User: The target is an HPr domain-containing protein from candidate-phyla bacteria, possibly one domain of it. How does the starting nanobody sit on it?

Target: MIREKITILNENGLHALPASRFVRLAEKFKSDVTIAKDDVEVSGKSIMGILTLACEKGSKVVLTTSGDDEEKAMNALRKILEGQD

Starting nanobody: EVQLVESGGGLVQPGGSLRLSCAASGRTSGIRAMAWYRQAPGKGRELVAGILGGGATIYADSVKGRFTISRDNAKNTLYLQMNSLRPEDTAVYYCAADALVPSEGSPDRFVLTEYWGQGTLVTVSS

Predicted complex (target, then binder):
Amino acid sequence: MIREKITILNENGLHALPASRFVRLAEKFKSDVTIAKDDVEVSGKSIMGILTLACEKGSKVVLTTSGDDEEKAMNALRKILEGQD
Amino acid sequence: EVQLVESGGGLVQPGGSLRLSCAASGRTSGIRAMAWYRQAPGKGRELVAGILGGGATIYADSVKGRFTISRDNAKNTLYLQMNSLRPEDTAVYYCAADALVPSEGSPDRFVLTEYWGQGTLVTVSS
């Protein structure tokens, strides 16, 4: 299990397009993916969950990946949150 | 615990219309978002339309301008009006709700939990 505090640097936060990219990428990994903001945790594989979290640029979140490919999942998903696709 | 029951599916000709309903019951006060998904044979489940807690709506590109999502909060019912139906819209349509559930042992933490209905079949065919 890997857990990281990440400040979202993507100019569009986790709105429509970045949220869709995040979820599609997360679904490619076998690891469980969760993201938490303001004491609410959601599955990183749920598009409506991610949109409901309402992350803006500057939001501080905790990303957690757990499974056989947890390191690859963390590295790939961090890039989306930090605006590096 | 949230229960969702879909209705309104059926057989319709191309160009026709259907209205799907999803009745929510149980602990509905925690619901923060509701959505319709669909799954065609041999394909994965995809988002069709959603309503966020503030009333904002989202649609898949393939249904924009043809489908309208709406919610009656007094009846705890989600609707999907489907117009100008195409054979490609043939799928099982699922209602989903994302609801806050308190985290075990932590009364000030929540997990946003996704609940699903059993689905309703829509067939668009001549």

Advisor: All structures and outcomes here are computed, not measured. Numbering runs sequentially along each chain, without an antibody scheme.

The binder covers two neighbouring patches. On a target helix, I47 meets binder framework residues Y37 and L47. Target M48 meets binder L47, A35 in CDR1 and L52 in CDR2, which also reaches target L51.

CDR3 covers the other patch. Binder F110 makes backbone hydrogen bonds with target D39 and E41. Binder L112 makes one with E41 and rests against target V42, G49 and T52. Binder L100 leans on target V40, and binder E114 hydrogen-bonds to target S46.

User: Quick question: does F110W make the binder bind better?

Advisor: No, predicted binding stays about the same. Tryptophan keeps the backbone bonds to target D39 and E41 and adds contact with V40, to no evident benefit. The starting design stays.

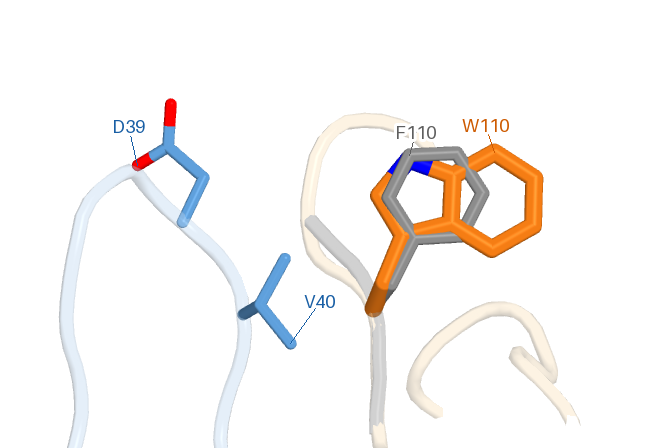
F110W beside target D39 and V40, with the old side chain gray, the new one orange and target residues blue. Dashes in these pictures mark polar contacts in a single prediction; some don't hold up in repeat predictions, and the text doesn't count them.

User: Is the interaction likely to be reinforced by L112Y with E114N?

Advisor: No, it is predicted to be badly undermined. Leucine fits against target V42, G49 and T52, and glutamate bonds to S46, but the variant has no reliable pose. Tyrosine may be too bulky or asparagine too short; this round cannot separate them.

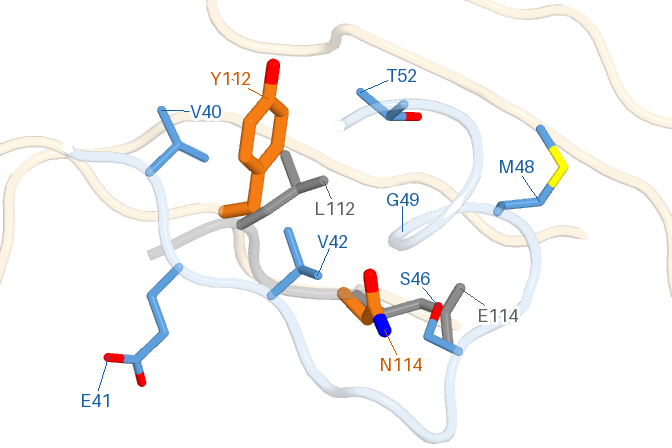
L112Y and E114N, laid onto the earlier pose, near target V42, S46, G49 and T52.

User: Before I put G50D on the order sheet, does it hurt binding?

Advisor: Yes, predicted binding suffers greatly. This CDR2 glycine just grazes target M48, and with aspartate the binder cannot be placed confidently. A charge probably sits poorly beside that nonpolar methionine.

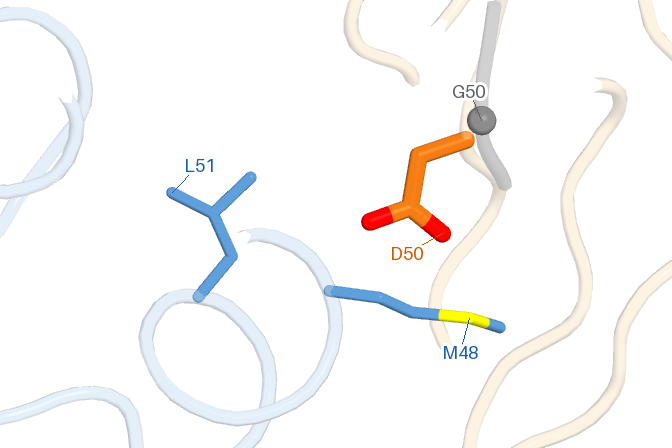
G50D beside target M48 and L51.

User: Would L52H strengthen the binder's grip?

Advisor: No, the modelled grip is far weaker. Leucine lies against target M48 and L51, whereas the histidine variant finds no dependable pose. A polar ring plausibly suits this greasy helix face less well.

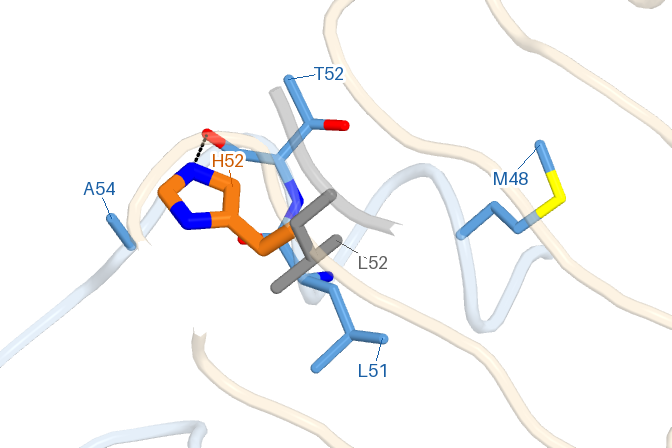
L52H with target M48, L51, T52 and A54.

User: Does L112V improve binding?

Advisor: No, it is predicted to bind far worse. No trustworthy pose remains to compare, but the shorter, beta-branched valine may fail to reach target V42, G49 and T52 as leucine does.

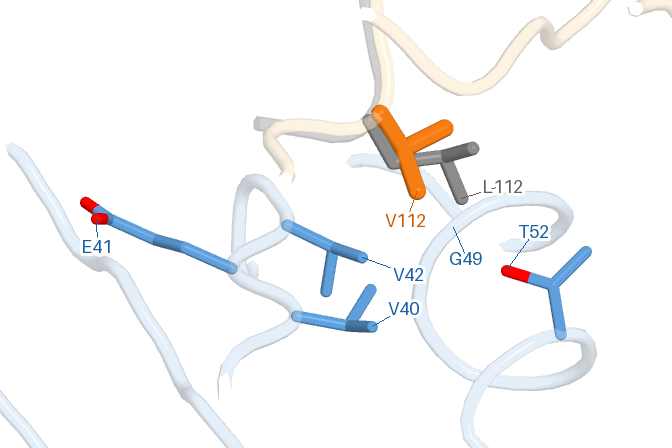
L112V among target E41, V42, G49 and T52.

User: Is D108A likely to reinforce the interaction?

Advisor: Yes, the prediction is that it does, making this the best design so far. Both residues at this CDR3 position only brush target D39, so the contacts do not explain the gain. Removing a negative charge near an acidic residue may help, as may the smaller size.

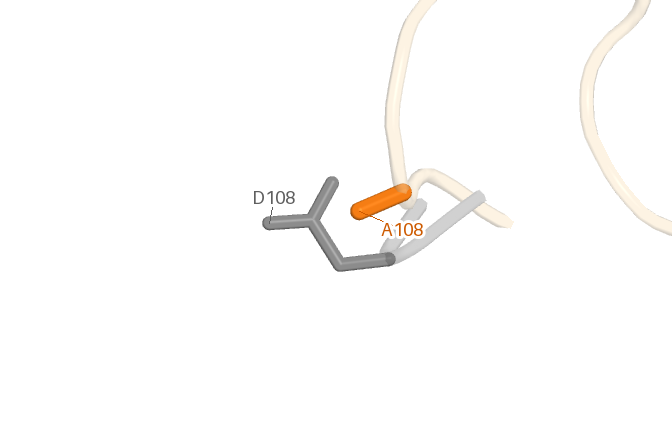
D108A, with no target residue close enough to draw.

User: Before I order S106G with R109K, do they hurt binding?

Advisor: No, they are predicted to help, and both join A108 in the best design so far. In CDR3, serine has no steady target contact, while glycine lightly touches target R3. Arginine only skims target D39, while lysine lies against it and makes a backbone hydrogen bond with it.

Binder P107 also gains contact with target E41, though binder L112 loses target G49. The loop seems to settle closer, but neither edit can be credited alone.

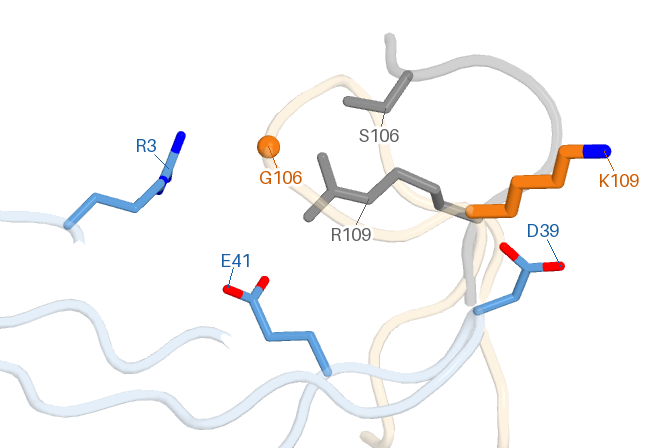
S106G and R109K with target R3, D39 and E41.

User: Would A108N tighten the grip?

Advisor: No, the predicted grip weakens sharply. In the best design so far, alanine now nestles against target D39, V40 and E41; asparagine only grazes D39. Binder P107 loses target R3 and E41, and binder K109 trades its backbone bond with D39 for a salt bridge. The larger side chain seems to prevent the loop's close fit.

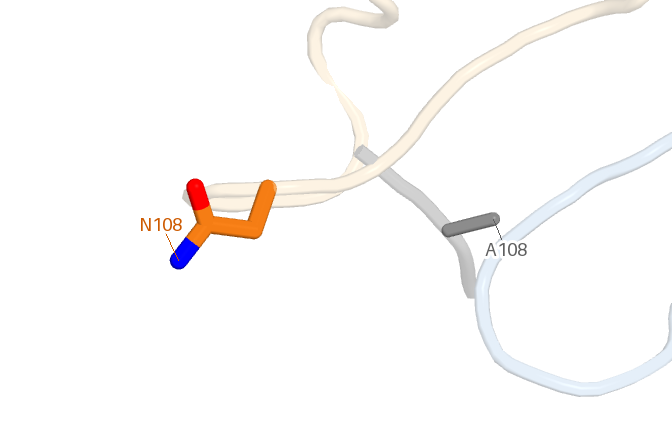
A108N, with the old binder laid onto the new pose and no target residue near enough to draw.

User: Does L100W make it bind better?

Advisor: No, computed binding is much worse. Leucine rests on target V40, and tryptophan leaves the binder without a convincing pose. Its large ring system may not fit there.

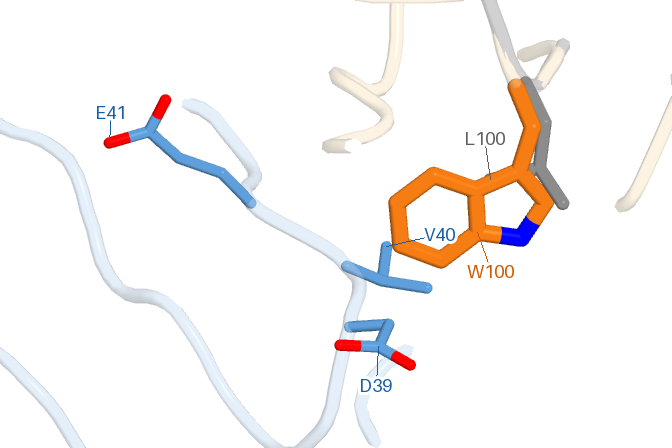
L100W, laid onto the earlier pose, beside target D39, V40 and E41.

User: Is F110H with L112D likely to reinforce the interaction?

Advisor: No, it is expected to be severely undermined. The original residues pair with the backbone of target D39 and E41, and leucine covers target V42 and T52; the variant cannot be placed reliably. Burying aspartate against V42 is a plausible cost, though histidine's share is unknown.

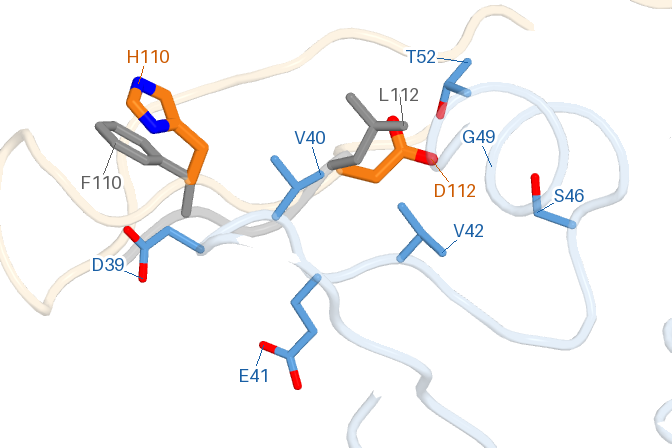
F110H and L112D near target D39, E41, V42 and T52.

User: Before G50M with L112Y goes on the order sheet, does the pair hurt binding?

Advisor: Yes, modelled binding suffers heavily. Where glycine hardly reaches target M48, methionine contacts M48, L51 and T52. Tyrosine keeps leucine's contacts and adds target V40. Binder I58, D98 and V111 gain target L51, M48 and E41, respectively.

However, binder A35 and L47 lose target M48, and binder L52 loses target L51. The added bulk may displace well-fitted contacts, although neither edit is isolated.

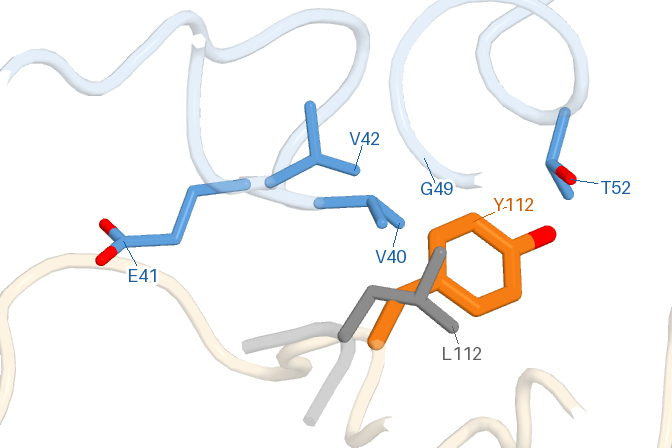
L112Y among target V40, E41, V42 and T52.

User: Would F110Y strengthen the grip?

Advisor: No, predicted binding stays roughly where it was, so F110 remains. Tyrosine makes the same backbone bonds to target D39 and E41, and its hydroxyl finds no new target partner.

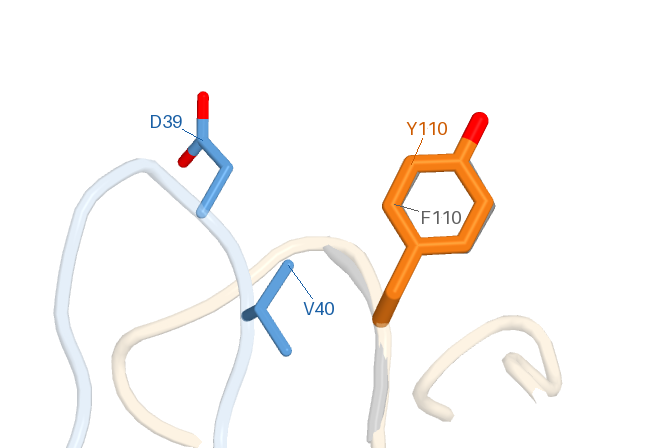
F110Y beside target D39 and V40.

User: Quick question: does F110I improve binding?

Advisor: No, it is predicted to bind far worse. The backbone bonds to target D39 and E41 survive, but binder P107 no longer rests against E41, nor binder K109 against D39. Since tryptophan and tyrosine are tolerated, a large aromatic ring may support the loop's shape in a way isoleucine cannot.

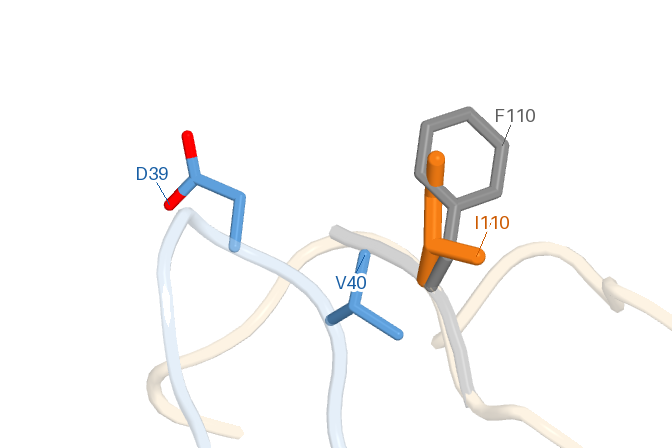
F110I beside target D39 and V40.

User: Is the interaction likely to be reinforced by A108D with E114Q?

Advisor: No, the prediction has it undermined. Aspartate gives up alanine's fit against target D39, V40 and E41, merely brushing D39. Binder E114 only skims target S46 and M48 in this design, and glutamine skims S46 alone.

As with A108N, binder P107 loses target R3 and E41, and binder K109 swaps its backbone bond to D39 for a salt bridge. That resemblance suggests position 108 is involved, without ruling out E114Q.

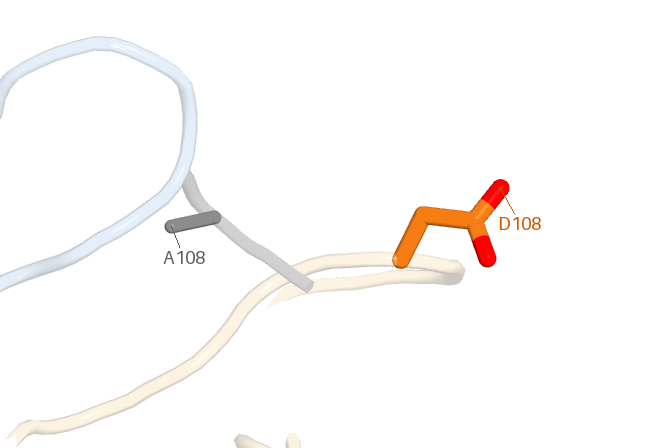
A108D, with the old binder laid onto the new pose and no target residue near enough to draw.

User: Before I order D98L, does it hurt binding?

Advisor: No, it is predicted to help, and it is carried into the best design so far. This CDR3 aspartate makes only glancing contact with target S46, M48 and G49, while leucine sits against M48. Replacing a charge with a nonpolar side chain probably suits the methionine.

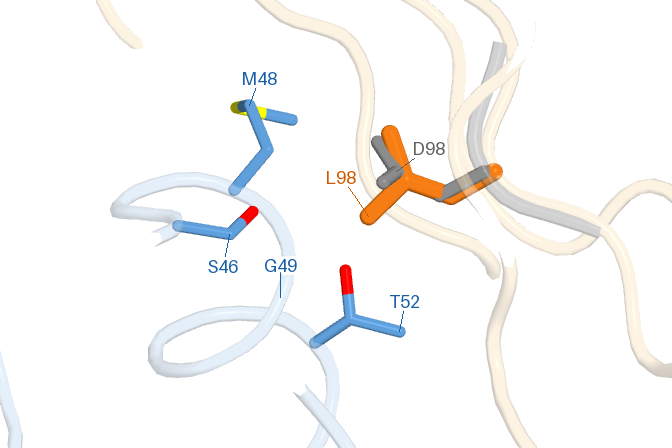
D98L with target S46, M48, G49 and T52.

User: Would L112F strengthen the hold on the target?

Advisor: No, the computed hold is far weaker. Phenylalanine keeps the backbone bond to target E41 and the contacts with V42 and T52, adding V40. Binder L98 gains target G49 and binder V111 gains target E41, but binder I58 loses target M48. The ring may shift the binder, so extra contacts need not mean a better fit.

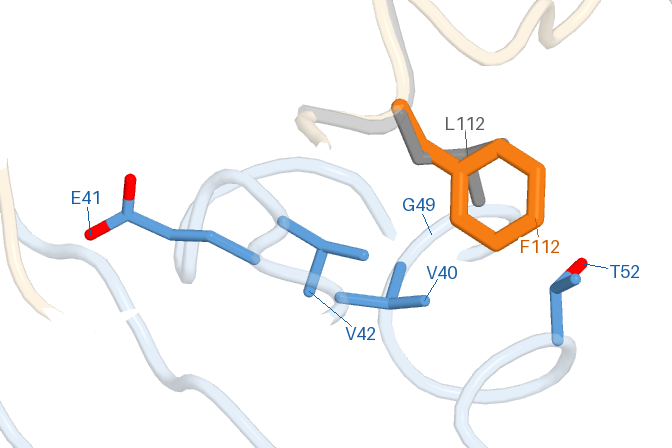
L112F among target V40, E41, V42 and T52.

User: Does F110Y with L112W make it bind better?

Advisor: No, predicted binding drops steeply. Both positions keep their contacts, and tryptophan adds target V40. Binder V111 gains target E41 while binder P107 loses it, binder L52 moves from target L51 to M48, and binder I58 loses M48. F110Y alone is about neutral in an earlier round, so tryptophan's bulk is the likelier cause.

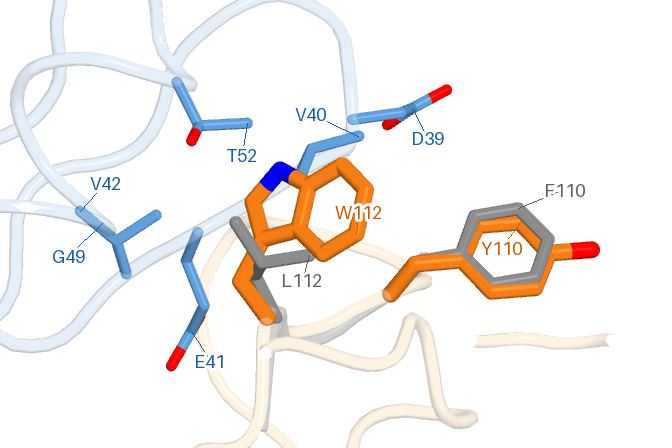
F110Y and L112W near target D39, V40, V42 and T52.

User: Is G106Q with A108K likely to reinforce the interaction?

Advisor: No, it is predicted to be undermined. Glutamine loses glycine's light touch on target R3, and lysine only grazes target D39 where alanine meets D39, V40 and E41. Binder P107 loses target R3 and E41, and binder K109 its backbone bond to D39. The edits are not separated, but similar losses with neutral, negative and positive residues at 108 suggest that size matters more than charge.

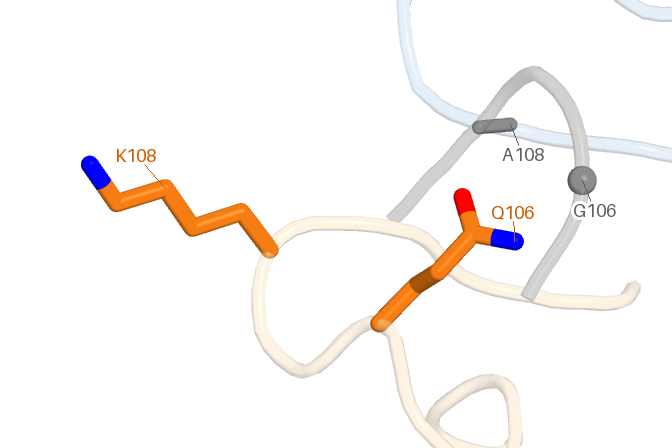
G106Q and A108K, with the old binder laid onto the new pose and no target residue near enough to draw.

User: Which design comes out best overall?

Advisor: The one carrying D98L, S106G, D108A and R109K. It is predicted to bind far better than the start, with a confidently modelled interface.

Its sequence: EVQLVESGGGLVQPGGSLRLSCAASGRTSGIRAMAWYRQAPGKGRELVAGILGGGATIYADSVKGRFTISRDNAKNTLYLQMNSLRPEDTAVYYCAALALVPSEGGPAKFVLTEYWGQGTLVTVSS

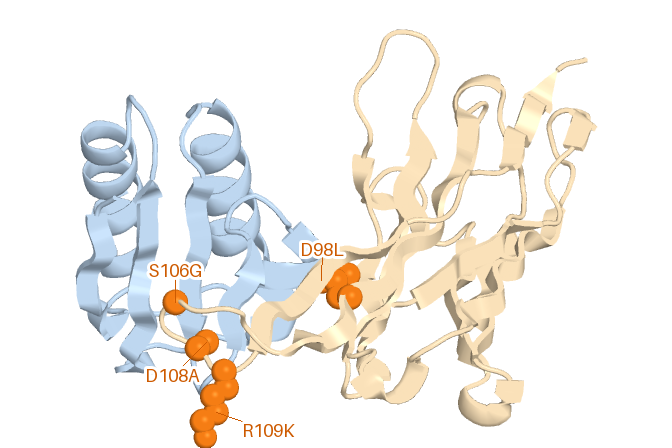
The whole final complex, with the target pale blue, the binder pale orange and side chains that differ from the start as orange spheres.

User: What does this target want from a binder?

Advisor: The predictions favor nonpolar cover for the helix bearing target I47, M48 and L51, supplied by binder A35, Y37, L47, L52, I58 and L98. They favor leucine at 52 and 98 and glycine at 50; aspartate at 50 or 98 and histidine at 52 fare worse.

They also favor a CDR3 lying close along target D39 to V42, with backbone hydrogen bonds from binder K109, F110 and L112. That fit goes with a small alanine at 108, the G106 and K109 pair, and a large aromatic at 110. Around it, binder P107 rests on target R3, A36, E41 and V62, and binder E114 bonds to target S46.

Leucine is preferred at binder 100 and 112, and at 112 both smaller valine and larger phenylalanine cost heavily. Avoid tryptophan at 100, isoleucine at 110, and extra bulk at 108 or 112, even where it adds contacts.